Designing a nanobody against ClpS

The target is ClpS, the ATP-dependent Clp protease adapter protein from Pseudomonadota.

Target sequence: MATETHGDVVLEAEKSKLKPPPMFKVILLNDDFTPMDFVVAVLQTFFSMNREQATKIMLKVHMDGAGVCGVYTSDVATAKVEQVVTFARKHEHPLRCVMEET

Starting nanobody, numbered sequentially along its chain: QVQLVESGGGLVQAGGSLRLSCTASGRTSSNYNMAWFRQAPGKEREFLATVLRSNGRTYYMDSVKGRFTISRDKGKNTVYLQMDSLKPEDTAVYYCTAYRETPDIDFYWGQGTQVTVSS

Computed backbone of the complex, before any changes:
Amino acid sequence: MATETHGDVVLEAEKSKLKPPPMFKVILLNDDFTPMDFVVAVLQTFFSMNREQATKIMLKVHMDGAGVCGVYTSDVATAKVEQVVTFARKHEHPLRCVMEET
Amino acid sequence: QVQLVESGGGLVQAGGSLRLSCTASGRTSSNYNMAWFRQAPGKEREFLATVLRSNGRTYYMDSVKGRFTISRDKGKNTVYLQMDSLKPEDTAVYYCTAYRETPDIDFYWGQGTQVTVSS
């Protein structure tokens, strides 16, 4: 894109200062029915955690009622939520996954 | 800051029982949640059970629920793992761990104790 000022169009650098996109937390919620090892598997599969990292988040889900899995742009967070819920329902677990703007 | 010493491992026949102990020492040893992990040859460490400092609640991986029981003696900084109906697949090094309820959980590990279950 080209802009012009007196004599010529110049693209102003300060006009291109964009706000960063809003970021969203993807959050797993505790329930009394989803097995702990399934939660670990979800975290490893969809959030690229190793087993120790996944165990830490799984423990926080149980202790705090919720655990943050990662922070993403809106479209990536939405895709993660859908992947997790679809996978959980396929395995007949009621695991809930939501997203929340930071 | 916390030191953990496991004991009670050994050789046991399938169907048998074993009780592991872990003593936590250090100034703040009573301020930690306690947990047990195990590591079989060629596998990653696997969480088994935890007992919370604040309210004594326990959580178990499904693979050991009903066979293993974690308990804690608040007055003595000792956590136990009672293991019943042992199977050869329970053969592993068992680790006691301590961790705090912080946003960024960090595990403190003991040296481990070997449990071998023979058929």

Every structure and every effect on binding described here is a computed prediction, not a measurement.

The first candidate carries T50V/Y99W/E101W/I105D. In the parent, the best nanobody so far, T50 of CDR2 grazes target L59. In CDR3, Y99 rests on target L59 and M63, E101 on M63, and I105 on K56 and K60, its backbone hydrogen-bonding to K56. Do these replacements undermine what the parent does well? Yes, predicted binding is far weaker, and no reliable pose emerges. Bulky tryptophans may crowd target M63, and aspartate gives up isoleucine's nonpolar surface, but the effects cannot be separated.

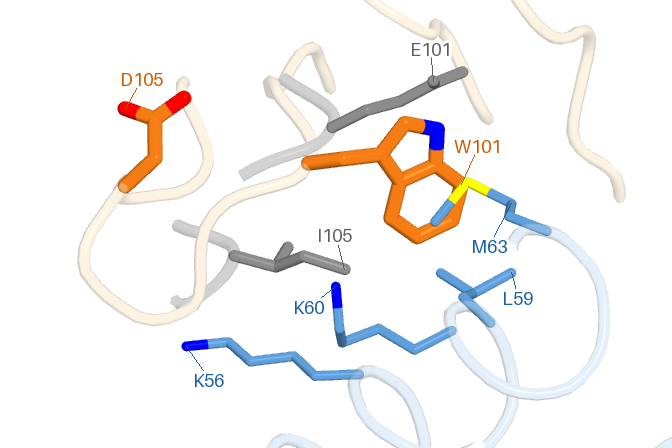
E101W and I105D laid onto the parent's pose, with old side chains in gray, new ones in orange, and target K56, L59, K60 and M63 in blue. Dashes in these pictures mark polar contacts in a single prediction; some don't hold up in repeat predictions, and the text doesn't count them.

The next candidate is T28G/N31R/M34L/Y99F. The CDR1 residues T28, N31 and M34 make no lasting contact with ClpS, while Y99 touches target L59 and M63. Would you keep it or drop it? Either way, predicted binding hardly shifts, so the parent stays. F99 touches only M63, binder Y59 gains a hydrogen bond to the backbone of target H62, and the new CDR1 residues remain out of contact. Phenylalanine probably preserves what matters in tyrosine, the ring.

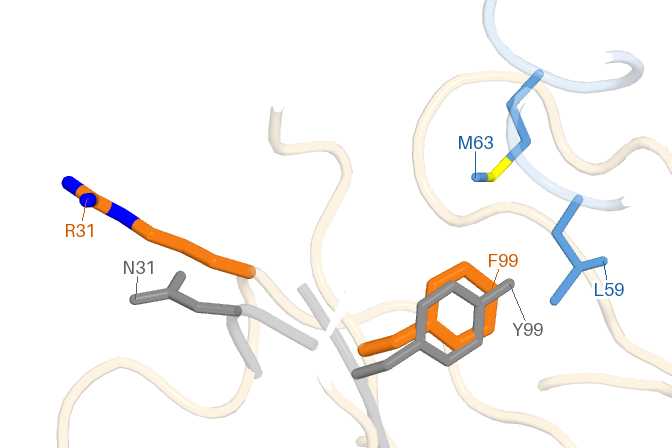
Y99F and N31R, with target L59 and M63.

E101N replaces the CDR3 glutamate that lies against target M63. Would this candidate outcompete the parent for ClpS? Yes, the prediction suggests it would, and it becomes the parent. N101 still leans on M63 and adds hydrogen bonds to target K60 and D64. A short, neutral amide can both donate and accept hydrogen bonds, which probably suits a spot flanked by opposite charges.

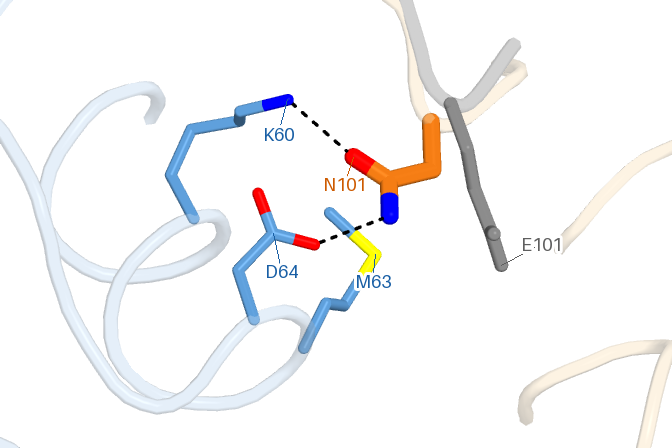
E101N, with target K60, M63 and D64.

Now take T50Y/L52R/Y59F/N101A. In CDR2, T50 brushes target L59, L52 sits on M63, and Y59 meets M36 and H62, while N101 in CDR3 bonds to K60 and D64. What's the verdict? Unfavourable, with far weaker predicted binding and no dependable pose. Alanine cannot make the amide's hydrogen bonds, arginine brings a charge to a nonpolar contact, and tyrosine may not fit at position 50. Any of these could contribute.

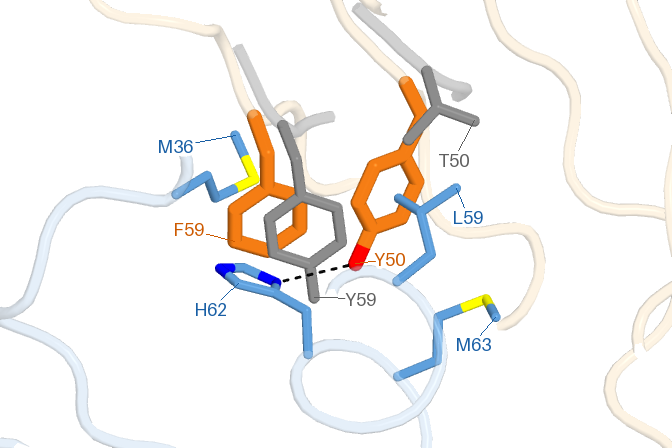
Y59F and T50Y, with target M36, L59, H62 and M63.

In Y59F/Y99W/T102H/P103R, the outgoing Y59 touches target M36 and H62, and Y99 touches L59 and M63. In CDR3, the backbone of T102 hydrogen-bonds to target K60, which P103 only skims. Does this candidate undercut the parent? Yes, it is predicted to bind much worse, and the model cannot place it with confidence. Swapping proline for arginine may loosen the loop while putting positive charge near K60, and tryptophan may be too large at position 99.

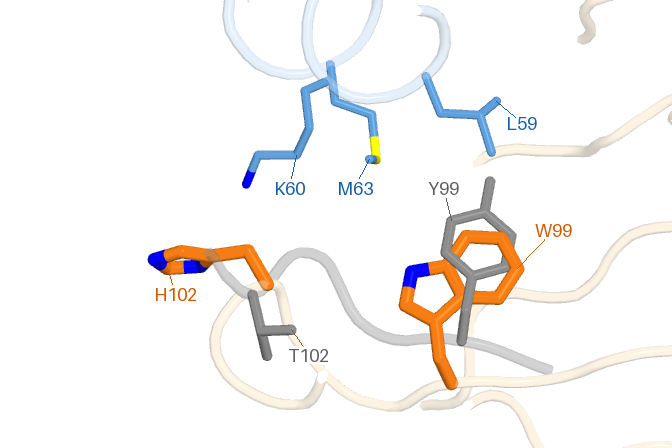
Y99W and T102H laid onto the parent's pose, with target L59, K60 and M63.

N31R/M34L/Y99F/N101D changes two CDR1 residues that lie clear of ClpS, along with Y99, on target L59 and M63, and N101, which touches M63 and bonds to K60 and D64. Is it one to keep or to drop? Either would do, as computed binding is about level, and the parent stands. F99 holds the same contacts as tyrosine. D101 stays on M63 and forms a salt bridge with K60, but sits near the like-charged D64, so attraction and repulsion may roughly cancel.

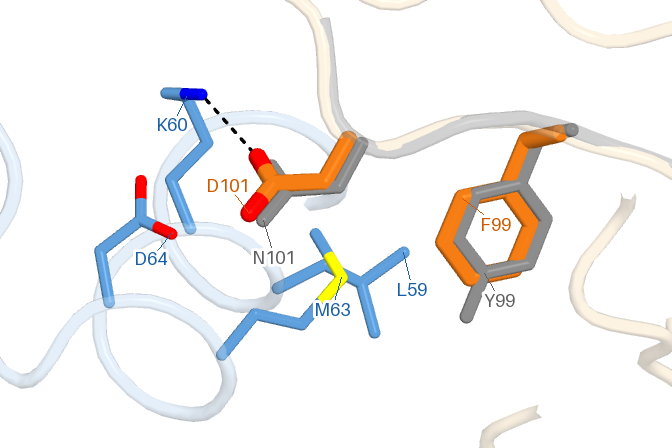
N101D and Y99F, with target L59, K60, M63 and D64.

R53S/R57K/R100L/D106E alters two residues in CDR2 and two in CDR3, none in steady contact with ClpS. Would this candidate beat the parent to the target? Yes, it is predicted to bind better, and all four replacements pass into the new parent. The new residues make no steady contact either, so contacts do not explain the gain. Lower positive charge or a change in loop shape might, but no single replacement can be credited.

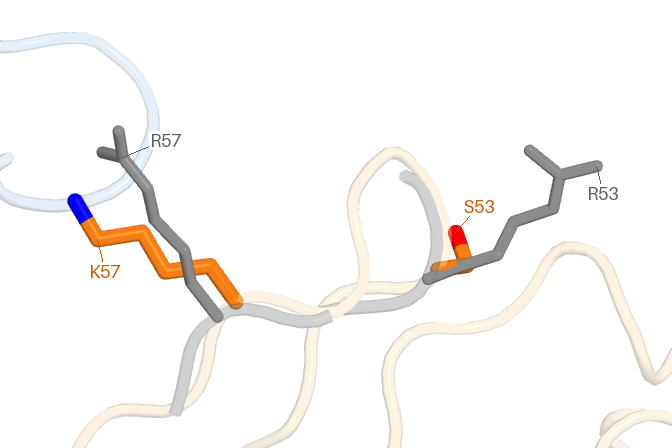
R53S and R57K, with no target residue near enough to be drawn.

Consider L52Y/Y59R/T102D/I105Y. Binder L52 touches target M63, Y59 touches M36 and H62, and T102 bonds through its backbone to K60. I105 lies across target K56 and K60, with a backbone bond to K56. How is this one judged? Unfavourably: predicted binding falls steeply, with no trustworthy pose. Tyrosines may be too big for the spaces that leucine and isoleucine fill, and the new charges could add to the disturbance.

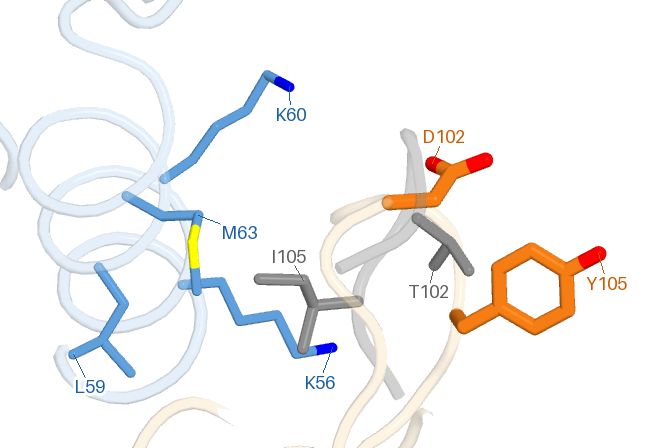
I105Y and T102D, with target K56, L59, K60 and M63.

The candidate N33Y/L52F/Y99G/P103A centres on target M63, which N33 of CDR1 grazes and both L52 and Y99 press against. Y99 also meets target L59, and P103 lightly touches K60. Does it erode what the parent achieves? Yes, modelled binding is far poorer and no convincing pose appears. Glycine removes the whole side chain at position 99, and new rings at 33 and 52 evidently do not make up for it.

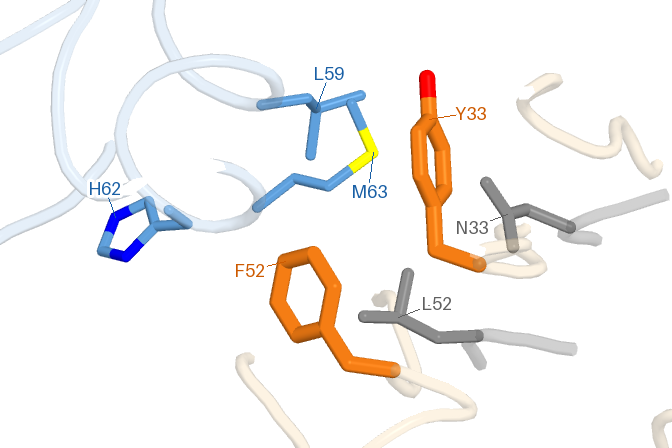
L52F and N33Y, with target L59, H62 and M63.

Y59S alone removes the CDR2 ring that lies against target M36 and H62. Would you keep this candidate or discard it? It makes little difference to predicted binding, and the parent is retained. S59 still reaches both residues and hydrogen-bonds to H62, while binder E46 gains a salt bridge with target R51. These polar contacts may offset the smaller surface, and the ring appears dispensable here.

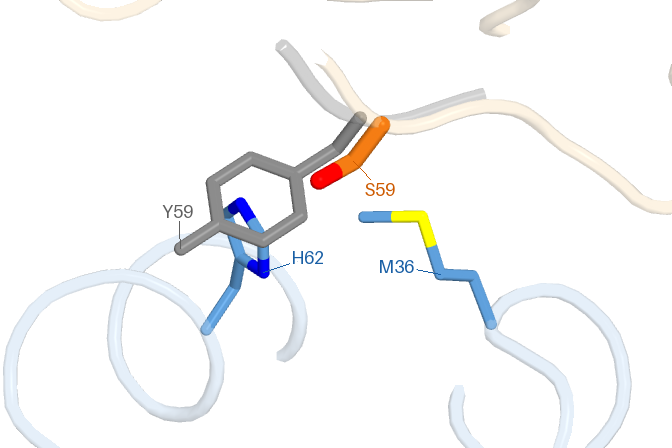
Y59S, with target M36 and H62.

Y99G alone removes the CDR3 ring that lies against target L59 and M63. Would this candidate outcompete the parent? No, it is expected to lose by a wide margin, and it finds no reliable pose. This replacement is therefore enough to account for the result with N33Y/L52F/Y99G/P103A. Glycine probably leaves a gap over the target's nonpolar side chains and may make the loop too flexible.

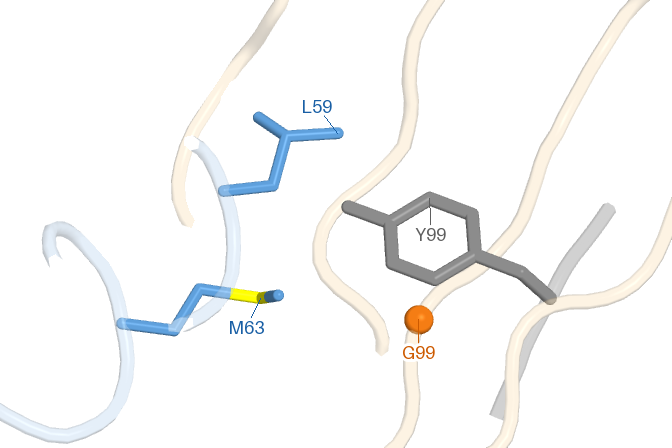
Y99G, with target L59 and M63.

T50P/Y59L/Y99I/T102I replaces a light touch on target L59 (T50), contacts with M36 and H62 (Y59), contacts with L59 and M63 (Y99), and the residue whose backbone bonds to K60 (T102). What's the verdict here? Unfavourable, with much weaker predicted binding.

P50 just reaches target M36 and L59, binder L59 keeps only M36, I99 keeps only M63, and I102 loses steady contact. Elsewhere, binder N101 slips from M63 onto K60, I105 loses its backbone bond to K56, and E44 leaves R51. New contacts from binder N33 to M63 and from the D62 backbone to D37 apparently do not compensate. The pattern suggests that CDR3 has shifted along the target helix.

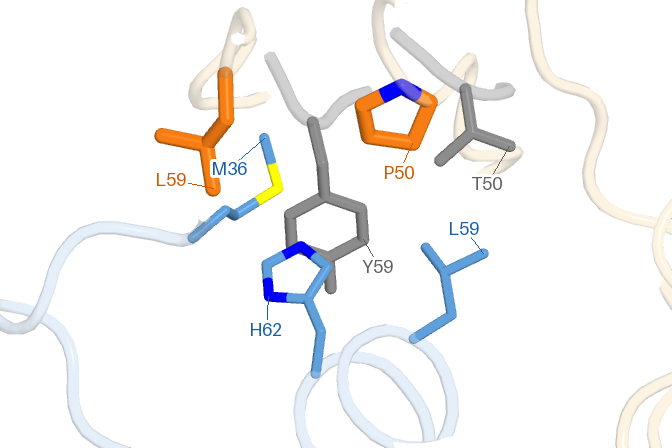
Y59L and T50P, with target M36, L59 and H62.

Y99F now comes by itself, taking only the hydroxyl from the residue that covers target L59 and M63. Does that undermine the parent's hold? No, it keeps pace in the prediction, and the parent continues with Y99. F99 covers the same target residues. Set beside Y99G, this suggests that the ring does the work and the hydroxyl adds little.

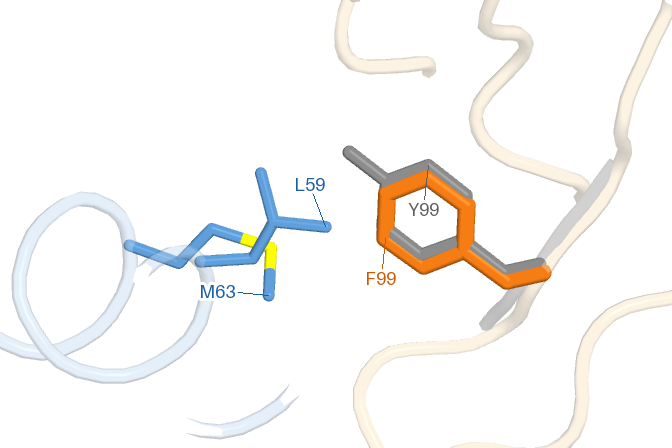
Y99F, with target L59 and M63.

N101S/T102S/P103I/I105V reworks CDR3, where N101 bonds to target K60 and D64 and touches M63, the T102 backbone bonds to K60, P103 skims K60, and I105 engages K56 and K60. Keep it or drop it? Drop it, since predicted binding suffers badly. S102 and I103 both make backbone bonds to K60, but S101 loses the hydrogen bonds and only brushes M63. V105 retains a touch on K56 without the backbone bond or the K60 contact. The shorter side chains at 101 and 105 probably lack the reach, though neither is tested alone.

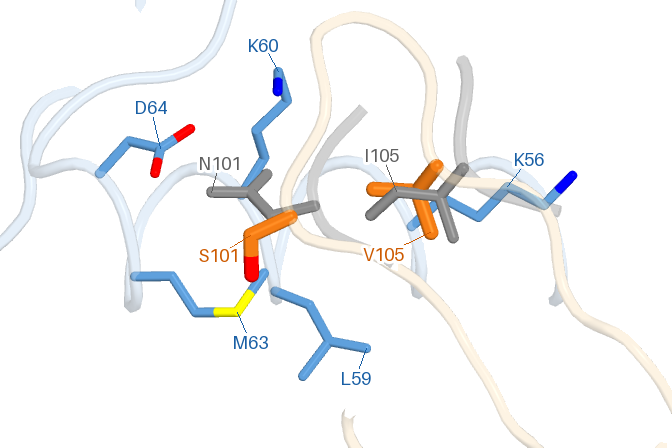
I105V and N101S, with target K56, L59, K60, M63 and D64.

In N33M/N101Y/T102E/I105Q, the outgoing N33 grazes target M63, N101 links K60 and D64, T102 makes its backbone bond to K60, and I105 rests on K56 and K60. Could this candidate outcompete the parent? No, it is predicted to fall far behind, with no settled pose. Tyrosine may be too large for the amide's niche, and glutamine may suit the nonpolar stems of the lysines less well than isoleucine does.

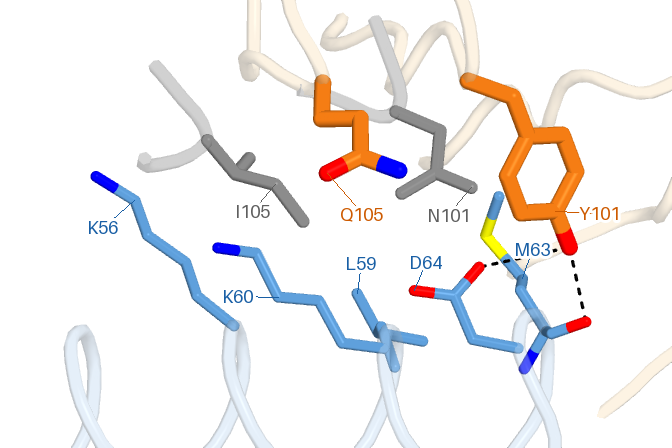
N101Y and I105Q, with target K56, L59, K60, M63 and D64.

N33D/Y59M/T102V/F107I replaces N33, barely in reach of target M63, Y59, against M36 and H62, and T102, backbone-bonded to K60. It also replaces F107 of CDR3, which spans target E52, K56 and L59. What's the verdict on this set? Unfavourable, with a large predicted loss and no credible pose. Isoleucine may be unable to cover the stretch of helix that the ring does, but the other replacements could share the blame.

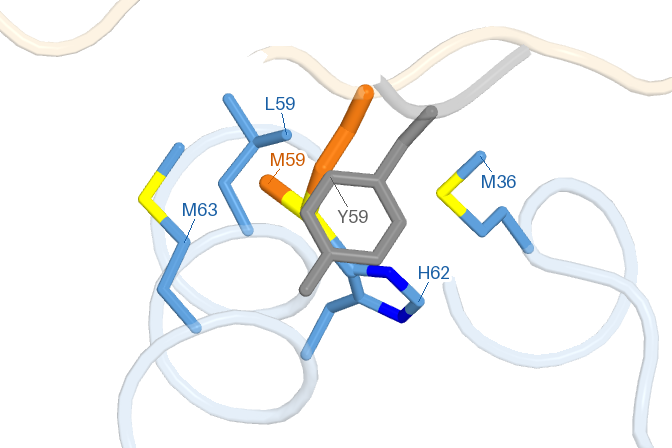
Y59M, with target M36, L59, H62 and M63.

The best design overall carries R53S/R57K/R100L/E101N/D106E. It is predicted to bind far better than the starting nanobody, and its modelled interface is confident.

Final nanobody sequence: QVQLVESGGGLVQAGGSLRLSCTASGRTSSNYNMAWFRQAPGKEREFLATVLSSNGKTYYMDSVKGRFTISRDKGKNTVYLQMDSLKPEDTAVYYCTAYLNTPDIEFYWGQGTQVTVSS

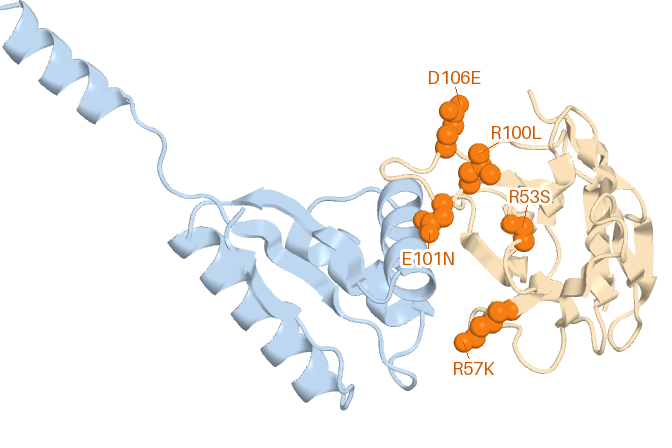
The final complex, with ClpS in pale blue, the nanobody in pale orange and the side chains that differ from the start as orange spheres.

What ClpS wants, as the predictions have it, is nonpolar cover for a mostly helical surface, with polar partners along the edge. They favour tyrosine or phenylalanine at binder position 99, over target L59 and M63. At 101 they favour asparagine, between target K60 and D64, with aspartate tolerated in the one combination tried. Position 59 accepts tyrosine or serine, and S53/K57/L100/E106 helps as a set without steady target contact.

The predictions also favour keeping binder L52 on target M63, the T102 backbone on K60, I105 on the lysines K56 and K60, and F107 on E52, K56 and L59, although these positions were changed only in groups. The framework contacts were never varied: binder F47 on target M36, T55, M58 and L59, F37 on T55, E44 on R51, M61 on M36 and D37, and D62 on P35.

The clearest thing to avoid is glycine at 99. Be wary, too, of bulky rings at 50, 52, 101 or 105, tryptophan at 99, and shortening 101 and 105 together, all of which appear only in candidates with far weaker predicted binding.